Student: How does a nanobody grip a site where greasy side chains lie beside acidic ones and exposed backbone? The target is a GntR family transcriptional regulator from Mageeibacillus indolicus: MFAIDFRSREPIYMQIKQQIIKLILTGVLKEDEQLPTVRQVSLDLNVNPNTVQKAYQQLDEAGFIYSLTGKGSFIAPLKNKNEVIERKITQELSKGVSQALTYDYTPKKIHEKTDECIDDWKNRNA

The starting nanobody, numbered sequentially like the target, is: QVKLEESGGGSVQTGGSLRLTCAASGRTFILQNSGWFRQAPGKEREFVSGITWSRGNTGYADSVKGRFTISRDNAKNTVDLQMNSLKPEDTAIYYCAAGPAFFLGRTPSFYAYWGQGTQVTVSS

The two are predicted to dock like this:
Amino acid sequence: MFAIDFRSREPIYMQIKQQIIKLILTGVLKEDEQLPTVRQVSLDLNVNPNTVQKAYQQLDEAGFIYSLTGKGSFIAPLKNKNEVIERKITQELSKGVSQALTYDYTPKKIHEKTDECIDDWKNRNA
Amino acid sequence: QVKLEESGGGSVQTGGSLRLTCAASGRTFILQNSGWFRQAPGKEREFVSGITWSRGNTGYADSVKGRFTISRDNAKNTVDLQMNSLKPEDTAIYYCAAGPAFFLGRTPSFYAYWGQGTQVTVSS
């Protein structure tokens, strides 16, 4: 989901950060592309600029964006993009696998359910 | 996976009005922003107006502010641009754009999906 949920318990700055990371990892935002300014995003979302600034600062510290004084913020070259994607997918799958094992699913049944989920996704997105 | 189709273009006299409509089909649930860009002969494609899904916040280029109004209909998956008080300098091909970003990009690179364009001609 590429949406900011203003009713969510998750802080808005965290959602902004995560959504920008998703846009980078899926290729919507490309290396060296200039991000909108903090002010522009603040106006687009009707949120406090400090919230957007916090998200941008954390993205910069994590190496997803870089800043050029007087020029703005830009998408950083991401050397480890595949590693970032791998880690994220592993974390999400691990949550599902852990729950299945807690309910005594066998590895075979987990594989079968995973195949079903893949097929369901293909049917919805075909 | 998302298809955008513009309609409503045409020719009008200076001072006239036109309403452009952009209809989205396909996997429209991934769209978080929509906008209109235009390209006059010999010029670069430029931002005209945009709207976000989250709060419906709108943005306008300075050259059209007060004359153009963008609106959307989530049930119909359409985004409209009402253009009033048209001027010869508004003559251009108008393109609908949309994408998954939660903010309004004012450059074309921020939009993943584009329509084919519709001609607007404003005569003296």
């Amino acid at each position: 989901m590429f949406a900011i949920d203003f009713r969510s318990r998750e802080p808005i700055y965290m959602q902004i950060k995560q959504q920008i990371i998703k846009l980078i990892l899926t290729g919507v935002l490309k290396e060296d592309e200039q991000l909108p300014t903090v002010r522009q995003v603040s106006l687009d979302l009707n949120v406090n600029p400090n919230t957007v600034q916090k998200a941008y600062q954390q993205l910069d510290e994590a190496g997803f964006i870089y800043s050029l004084t007087g020029k703005g913020s830009f998408i950083a070259p991401l050397k480890n993009k595949n590693e970032v994607i791998e880690r994220k997918i592993t974390q999400e799958l691990s949550k599902g696998v852990s729950q299945a094992l807690t309910y005594d699913y066998t590895p075979k049944k987990i594989h079968e359910k995973t195949d079903e989920c893949i097929d369901d996704w293909k049917n919805r997105n075909a | 996976q998302v298809k955008l189709e513009e309609s409503g273009g045409g020719s009008v006299q200076t001072g006239g009005s036109l309403r452009l409509t952009c209809a989205a089909s396909g996997r429209t649930f991934i769209l978080q922003n929509s906008g209109w860009f235009r390209q006059a002969p010999g010029k670069e494609r430029e931002f005209v107006s945009g709207i976000t899904w989250s709060r419906g916040n709108t943005g306008y280029a300075d050259s059209v502010k007060g004359r153009f109004t963008i609106s959307r209909d989530n049930a119909k998956n359409t985004v409209d641009l009402q253009m009033n008080s048209l001027k010869p300098e508004d003559t251009a091909i108008y393109y609908c754009a949309a994408g998954p970003a939660f903010f309004l990009g004012r450059t074309p690179s921020f939009y993943a999906y584009w329509g084919q364009g519709t001609q607007v001609t404003v005569s003296s």

Tutor: Every structure and binding effect here is computed, not measured. In the binder's CDR3, F102 sits among target I4, I16, Q19, I20, L23 and L45, while CDR1 and CDR2 add packing and hydrogen bonds. Each design is made from, and compared with, the incumbent, the best so far.

Student: Should I worry that F110→D might wreck binding?

Tutor: Yes, binding is predicted to worsen. In CDR3, F110 rests against target L29, E33, L35 and P36, and the variant has no reliable placement. Aspartate probably sacrifices that packing while bringing like charge near E33.

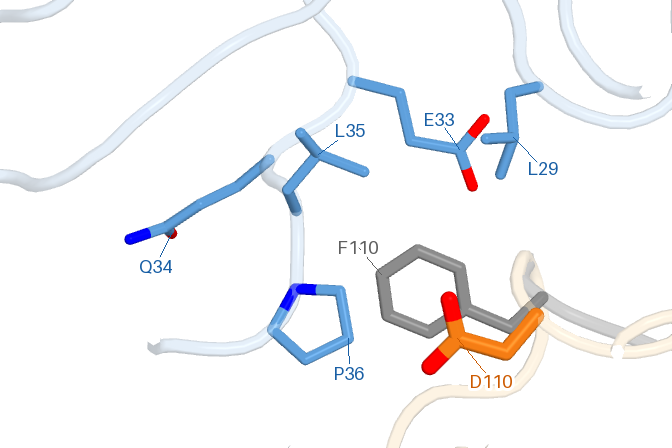
F110→D is overlaid on the earlier pose, with the old side chain gray, the new one orange, and target L29, E33, Q34, L35 and P36 blue. Dashes in these pictures mark polar contacts in a single prediction; the discussion ignores those that don't recur across predictions.

Student: Would Q32→L outcompete the incumbent?

Tutor: No, it is predicted to lose. CDR1's Q32 lies against target F2 and A3, and with leucine the binding geometry is uncertain. An amide may suit this loop's backbone better than a hydrocarbon does.

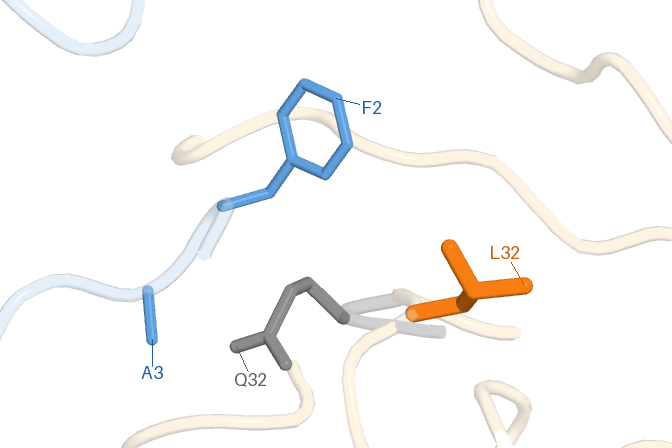
Q32→L is overlaid on the earlier pose beside target F2 and A3.

Student: Is binding better after R55→G/P100→D, or not?

Tutor: It is predicted to be worse. CDR2's R55 meets target F6, and CDR3's P100 meets target F2, L23 and V28. No dependable complex emerges. Charge in that oily patch could be costly, but so could losing the arginine.

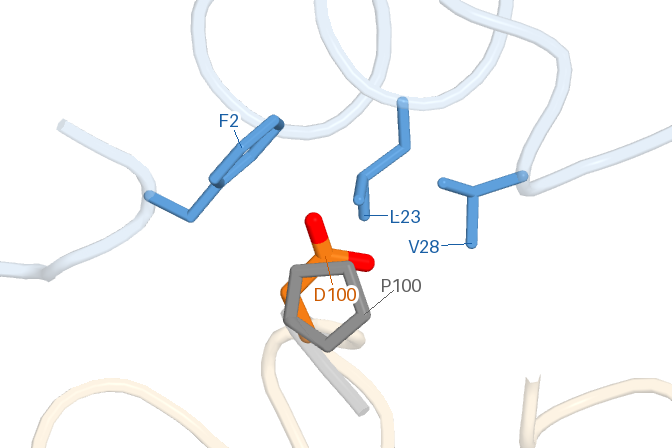
P100→D is overlaid on the earlier pose near target F2, L23 and V28.

Student: Does R55→I count as a gain-of-binding substitution?

Tutor: No, predicted binding is about the same, so the start remains the incumbent. Isoleucine keeps target F6 and adds L45. Binder Q32 gains hydrogen bonds to the target backbone and binder S54 reaches target F2, yet these additions bring no clear advantage.

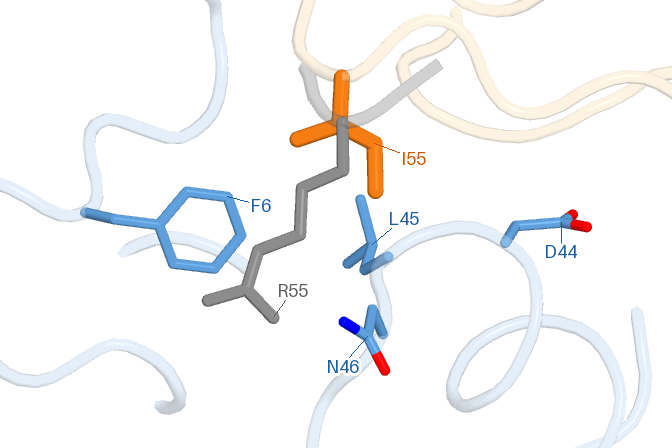
R55→I is shown with target F6, D44, L45 and N46.

Student: In short, what is the expected effect of F29→D/P100→T?

Tutor: It is expected to enhance binding, and both substitutions carry forward. CDR1's F29 only grazes target N125, and aspartate has no steady partner. T100 merely brushes target L23 and V28, where proline packs. Binder Q32 gains hydrogen bonds to the backbone of target M1 and A3, and binder R27 to that of target R124, while binder N57 loses its bond to target D44's backbone. The loops may settle better, but neither substitution can be credited alone.

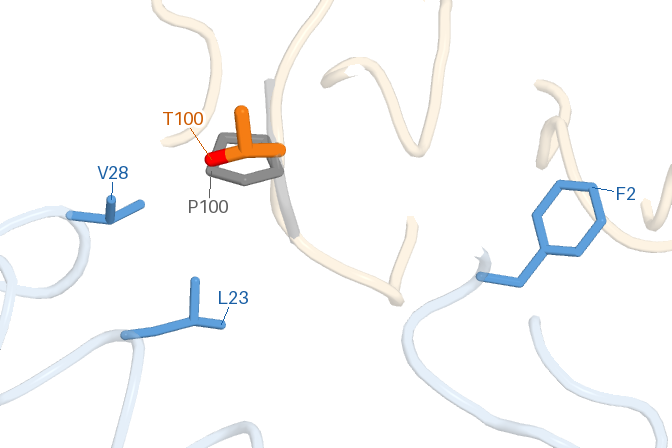
P100→T is shown with target F2, L23 and V28.

Student: Should I expect T52→V/F103→W/T107→R to boost binding?

Tutor: Yes, a boost is predicted, and this becomes the incumbent. In CDR3, F103 meets only target P36, whereas tryptophan spreads across I20, L23, L29, L35, P36 and D44. CDR2's V52 rests on target D44, which threonine hardly reaches. CDR3's position 107, previously unengaged, hydrogen-bonds to target Q34's backbone. Fuller coverage of the hydrophobic surface plausibly helps, though the three substitutions are never separated.

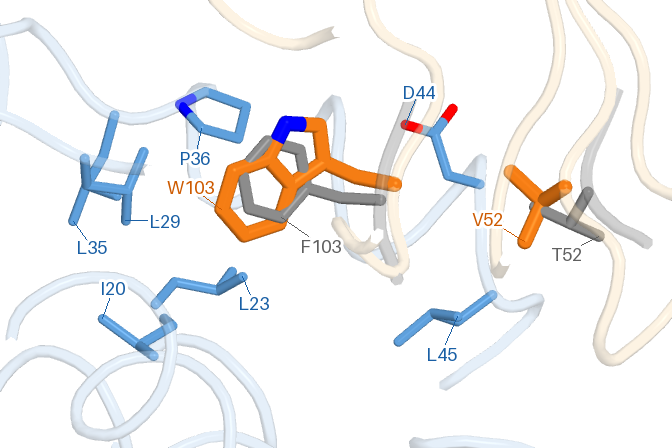
F103→W and T52→V are shown with target I20, L23, L29, L35, P36 and D44.

Student: Is there reason to fear that S109→E harms binding?

Tutor: Yes, predicted binding is far worse. CDR3's S109 hydrogen-bonds to target E33, and the variant cannot be placed reliably. Glutamate probably turns that bond into repulsion between acids.

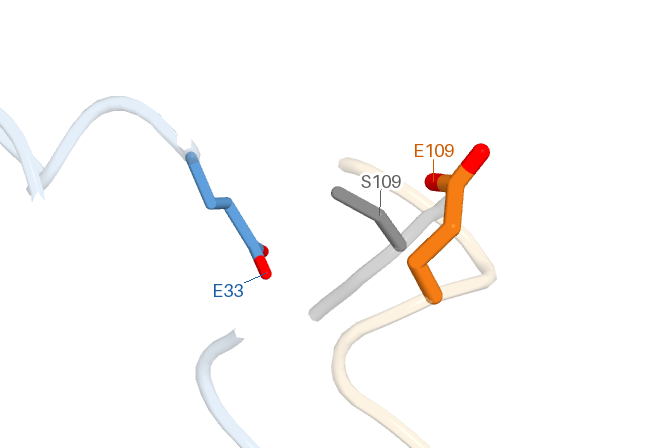
S109→E is shown beside target E33.

Student: Would D29→A/L104→Y beat the incumbent to the target?

Tutor: No, it is predicted to lose badly. Binder D29 only skims target M1, but CDR3's L104 leans on target D44 and hydrogen-bonds to it through backbone. The variant's position is unresolved. Tyrosine may crowd that close fit, though alanine could contribute.

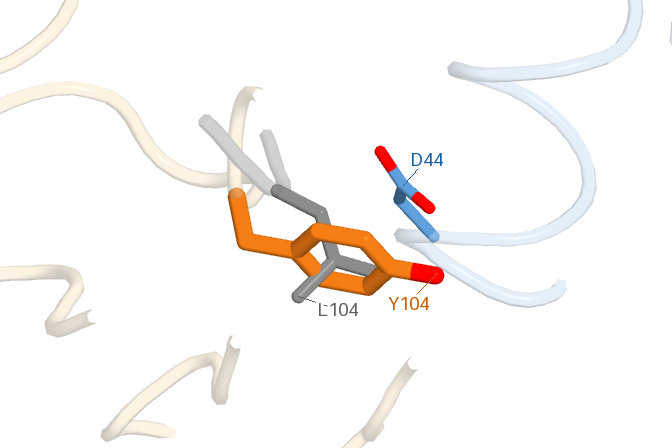
L104→Y is overlaid on the earlier pose beside target D44.

Student: Does V52→Y/T100→I make binding better, or not?

Tutor: It makes modelled binding much worse. Binder V52 sits against target D44 and binder T100 lightly touches target L23 and V28, while the variant finds no convincing fit. Both replacements are larger, so crowding is plausible at either position.

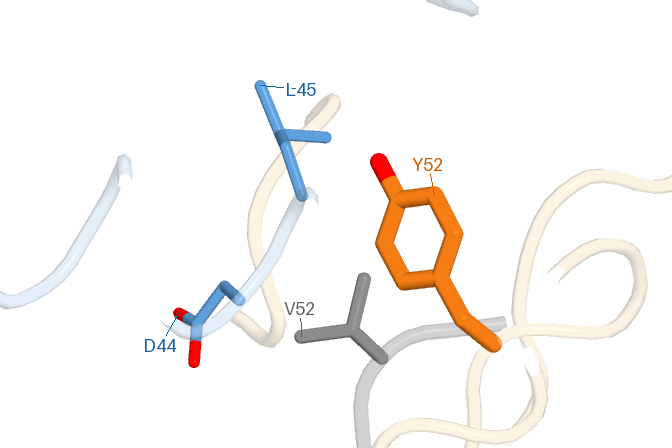
V52→Y is shown with target D44 and L45.

Student: Should A101→V be considered a gain-of-binding substitution?

Tutor: Yes, the predicted gain is large, and it joins the incumbent. In CDR3, alanine scarcely reaches target L23, whereas valine packs against it. Its extra methyl groups probably fill a hydrophobic gap. Binder N57's hydrogen bond to target D44's backbone, regained in the previous incumbent, disappears again.

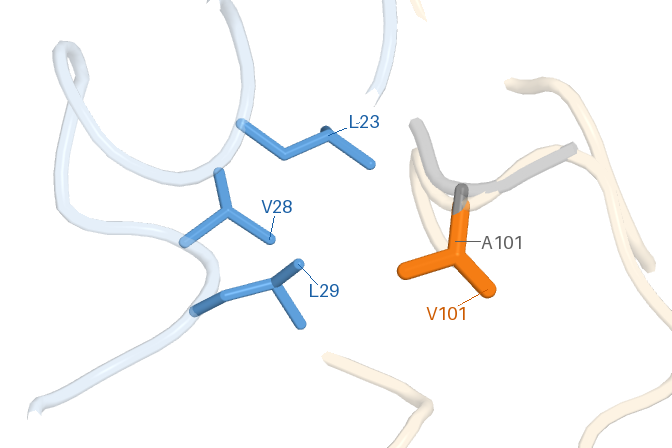
A101→V is shown with target L23, V28 and L29.

Student: Briefly, what should Q32→N/W53→M/S54→I do to binding?

Tutor: It is expected to diminish it greatly. The shorter N32 loses glutamine's packing and its hydrogen bonds to target M1 and A3. In CDR2, W53 and S54 both contact target F2; M53 instead meets target F6 and L45, and I54 meets F6. Binder R55 also loses bonds to the backbone of target L45 and N46. Loosening the hold on the target's N-terminus may be the cost, but no single substitution is isolated.

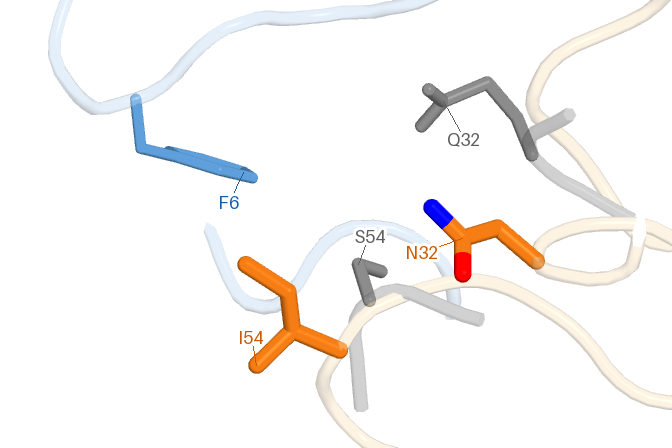
S54→I and Q32→N are shown with target F6, the old binder overlaid on the new pose.

Student: Is a boost likely from R27→W/D29→V/S109→A?

Tutor: No, expect a steep decline. CDR1's R27 gives up its hydrogen bond to target N125, binder D29 and S109 lose glancing contacts with target M1 and E33, and no replacement finds a steady partner. Binder W53 and S54 also leave target F2, so the damage may be partly indirect.

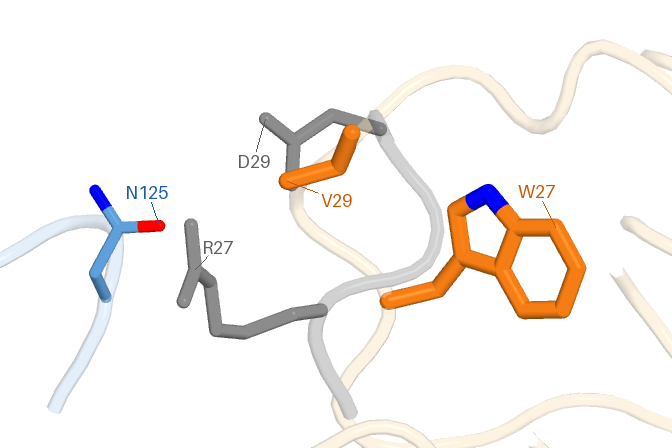
R27→W and D29→V are shown with target N125.

Student: Should I be concerned about L104→F?

Tutor: Yes, binding is predicted to worsen sharply. Leucine's packing and backbone hydrogen bond at target D44 give way to an uncertain arrangement. Together with the tyrosine design, this suggests that an aromatic ring fits poorly here.

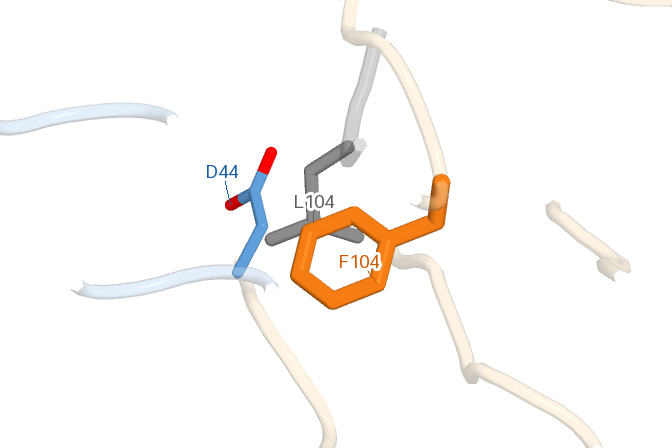
L104→F is shown beside target D44.

Student: Would S54→R outcompete the incumbent?

Tutor: No, it is predicted to fall far behind. Serine contacts target F2, while arginine forms a salt bridge with target D5, bonds to I4's backbone and lies against F6. However, binder W53 loses target F2, and binder W103 loses target I20. The new polar contacts apparently fail to repay the disturbed packing.

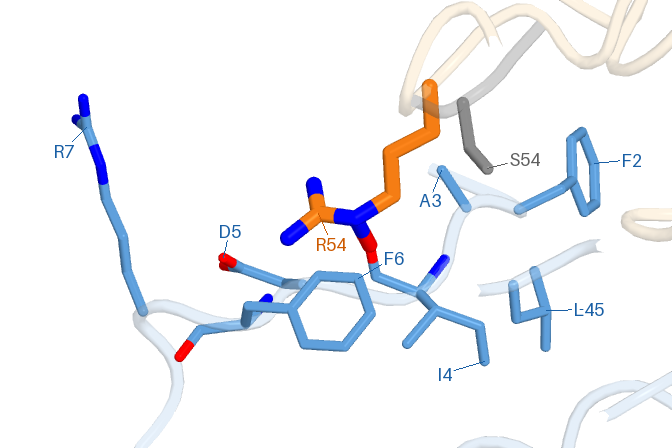
S54→R is shown with target F2, I4, D5 and F6.

Student: Is binding better with D29→L/R55→V/N57→L, or not?

Tutor: It is computed to be far worse. In CDR2, R55 and N57 hydrogen-bond to the backbone of target L43, L45 and N46, and rest on F6 and D44. The variant has no trustworthy pose. Valine and leucine side chains cannot make those bonds, a possible cause, although isoleucine at 55 is tolerated in the starting design and position 29 changes too.

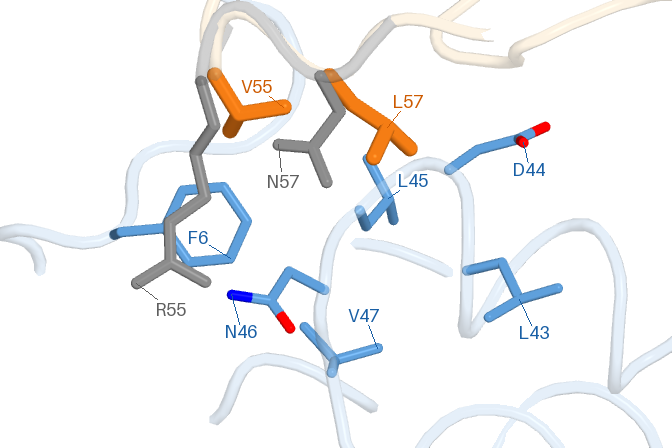
R55→V and N57→L are overlaid on the earlier pose near target F6, L43, D44, L45 and N46.

Student: Which design is best overall?

Tutor: The one carrying F29→D/T52→V/P100→T/A101→V/F103→W/T107→R has a confidently modelled interface and is predicted to bind far better than the start: QVKLEESGGGSVQTGGSLRLTCAASGRTDILQNSGWFRQAPGKEREFVSGIVWSRGNTGYADSVKGRFTISRDNAKNTVDLQMNSLKPEDTAIYYCAAGTVFWLGRRPSFYAYWGQGTQVTVSS

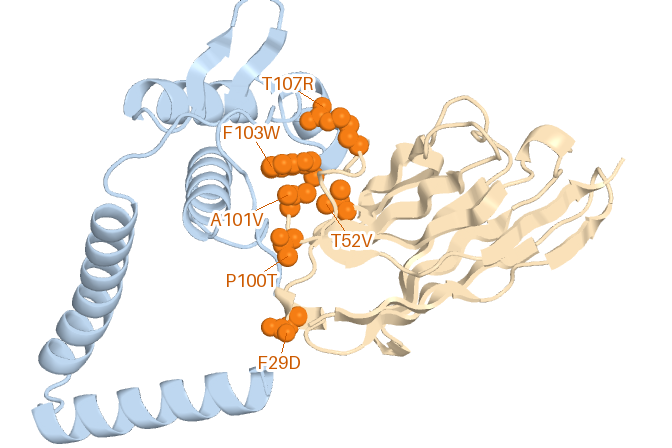
The final complex shows the target pale blue and the binder pale orange, with side chains that differ from the start as orange spheres.

Student: What does this target want from a binder?

Tutor: The predictions favor a hydrophobic CDR3 core, with V101, F102 and W103 covering the patch around target I20 and L23. Valine at 101 is the one gain isolated by a single substitution. Beside target D44, they favor moderately sized aliphatic residues, binder V52 and L104. Around that core, they favor hydrogen-bonding side chains: binder Q32, R55, N57 and R107 for the target's backbone, and R27 for target N125. Binder W53 and a small residue at 54 cover target F2.

They disfavor acids at binder 109 and 110 near target E33, aromatics at 104, leucine at 32, and new contacts that come at the expense of existing packing.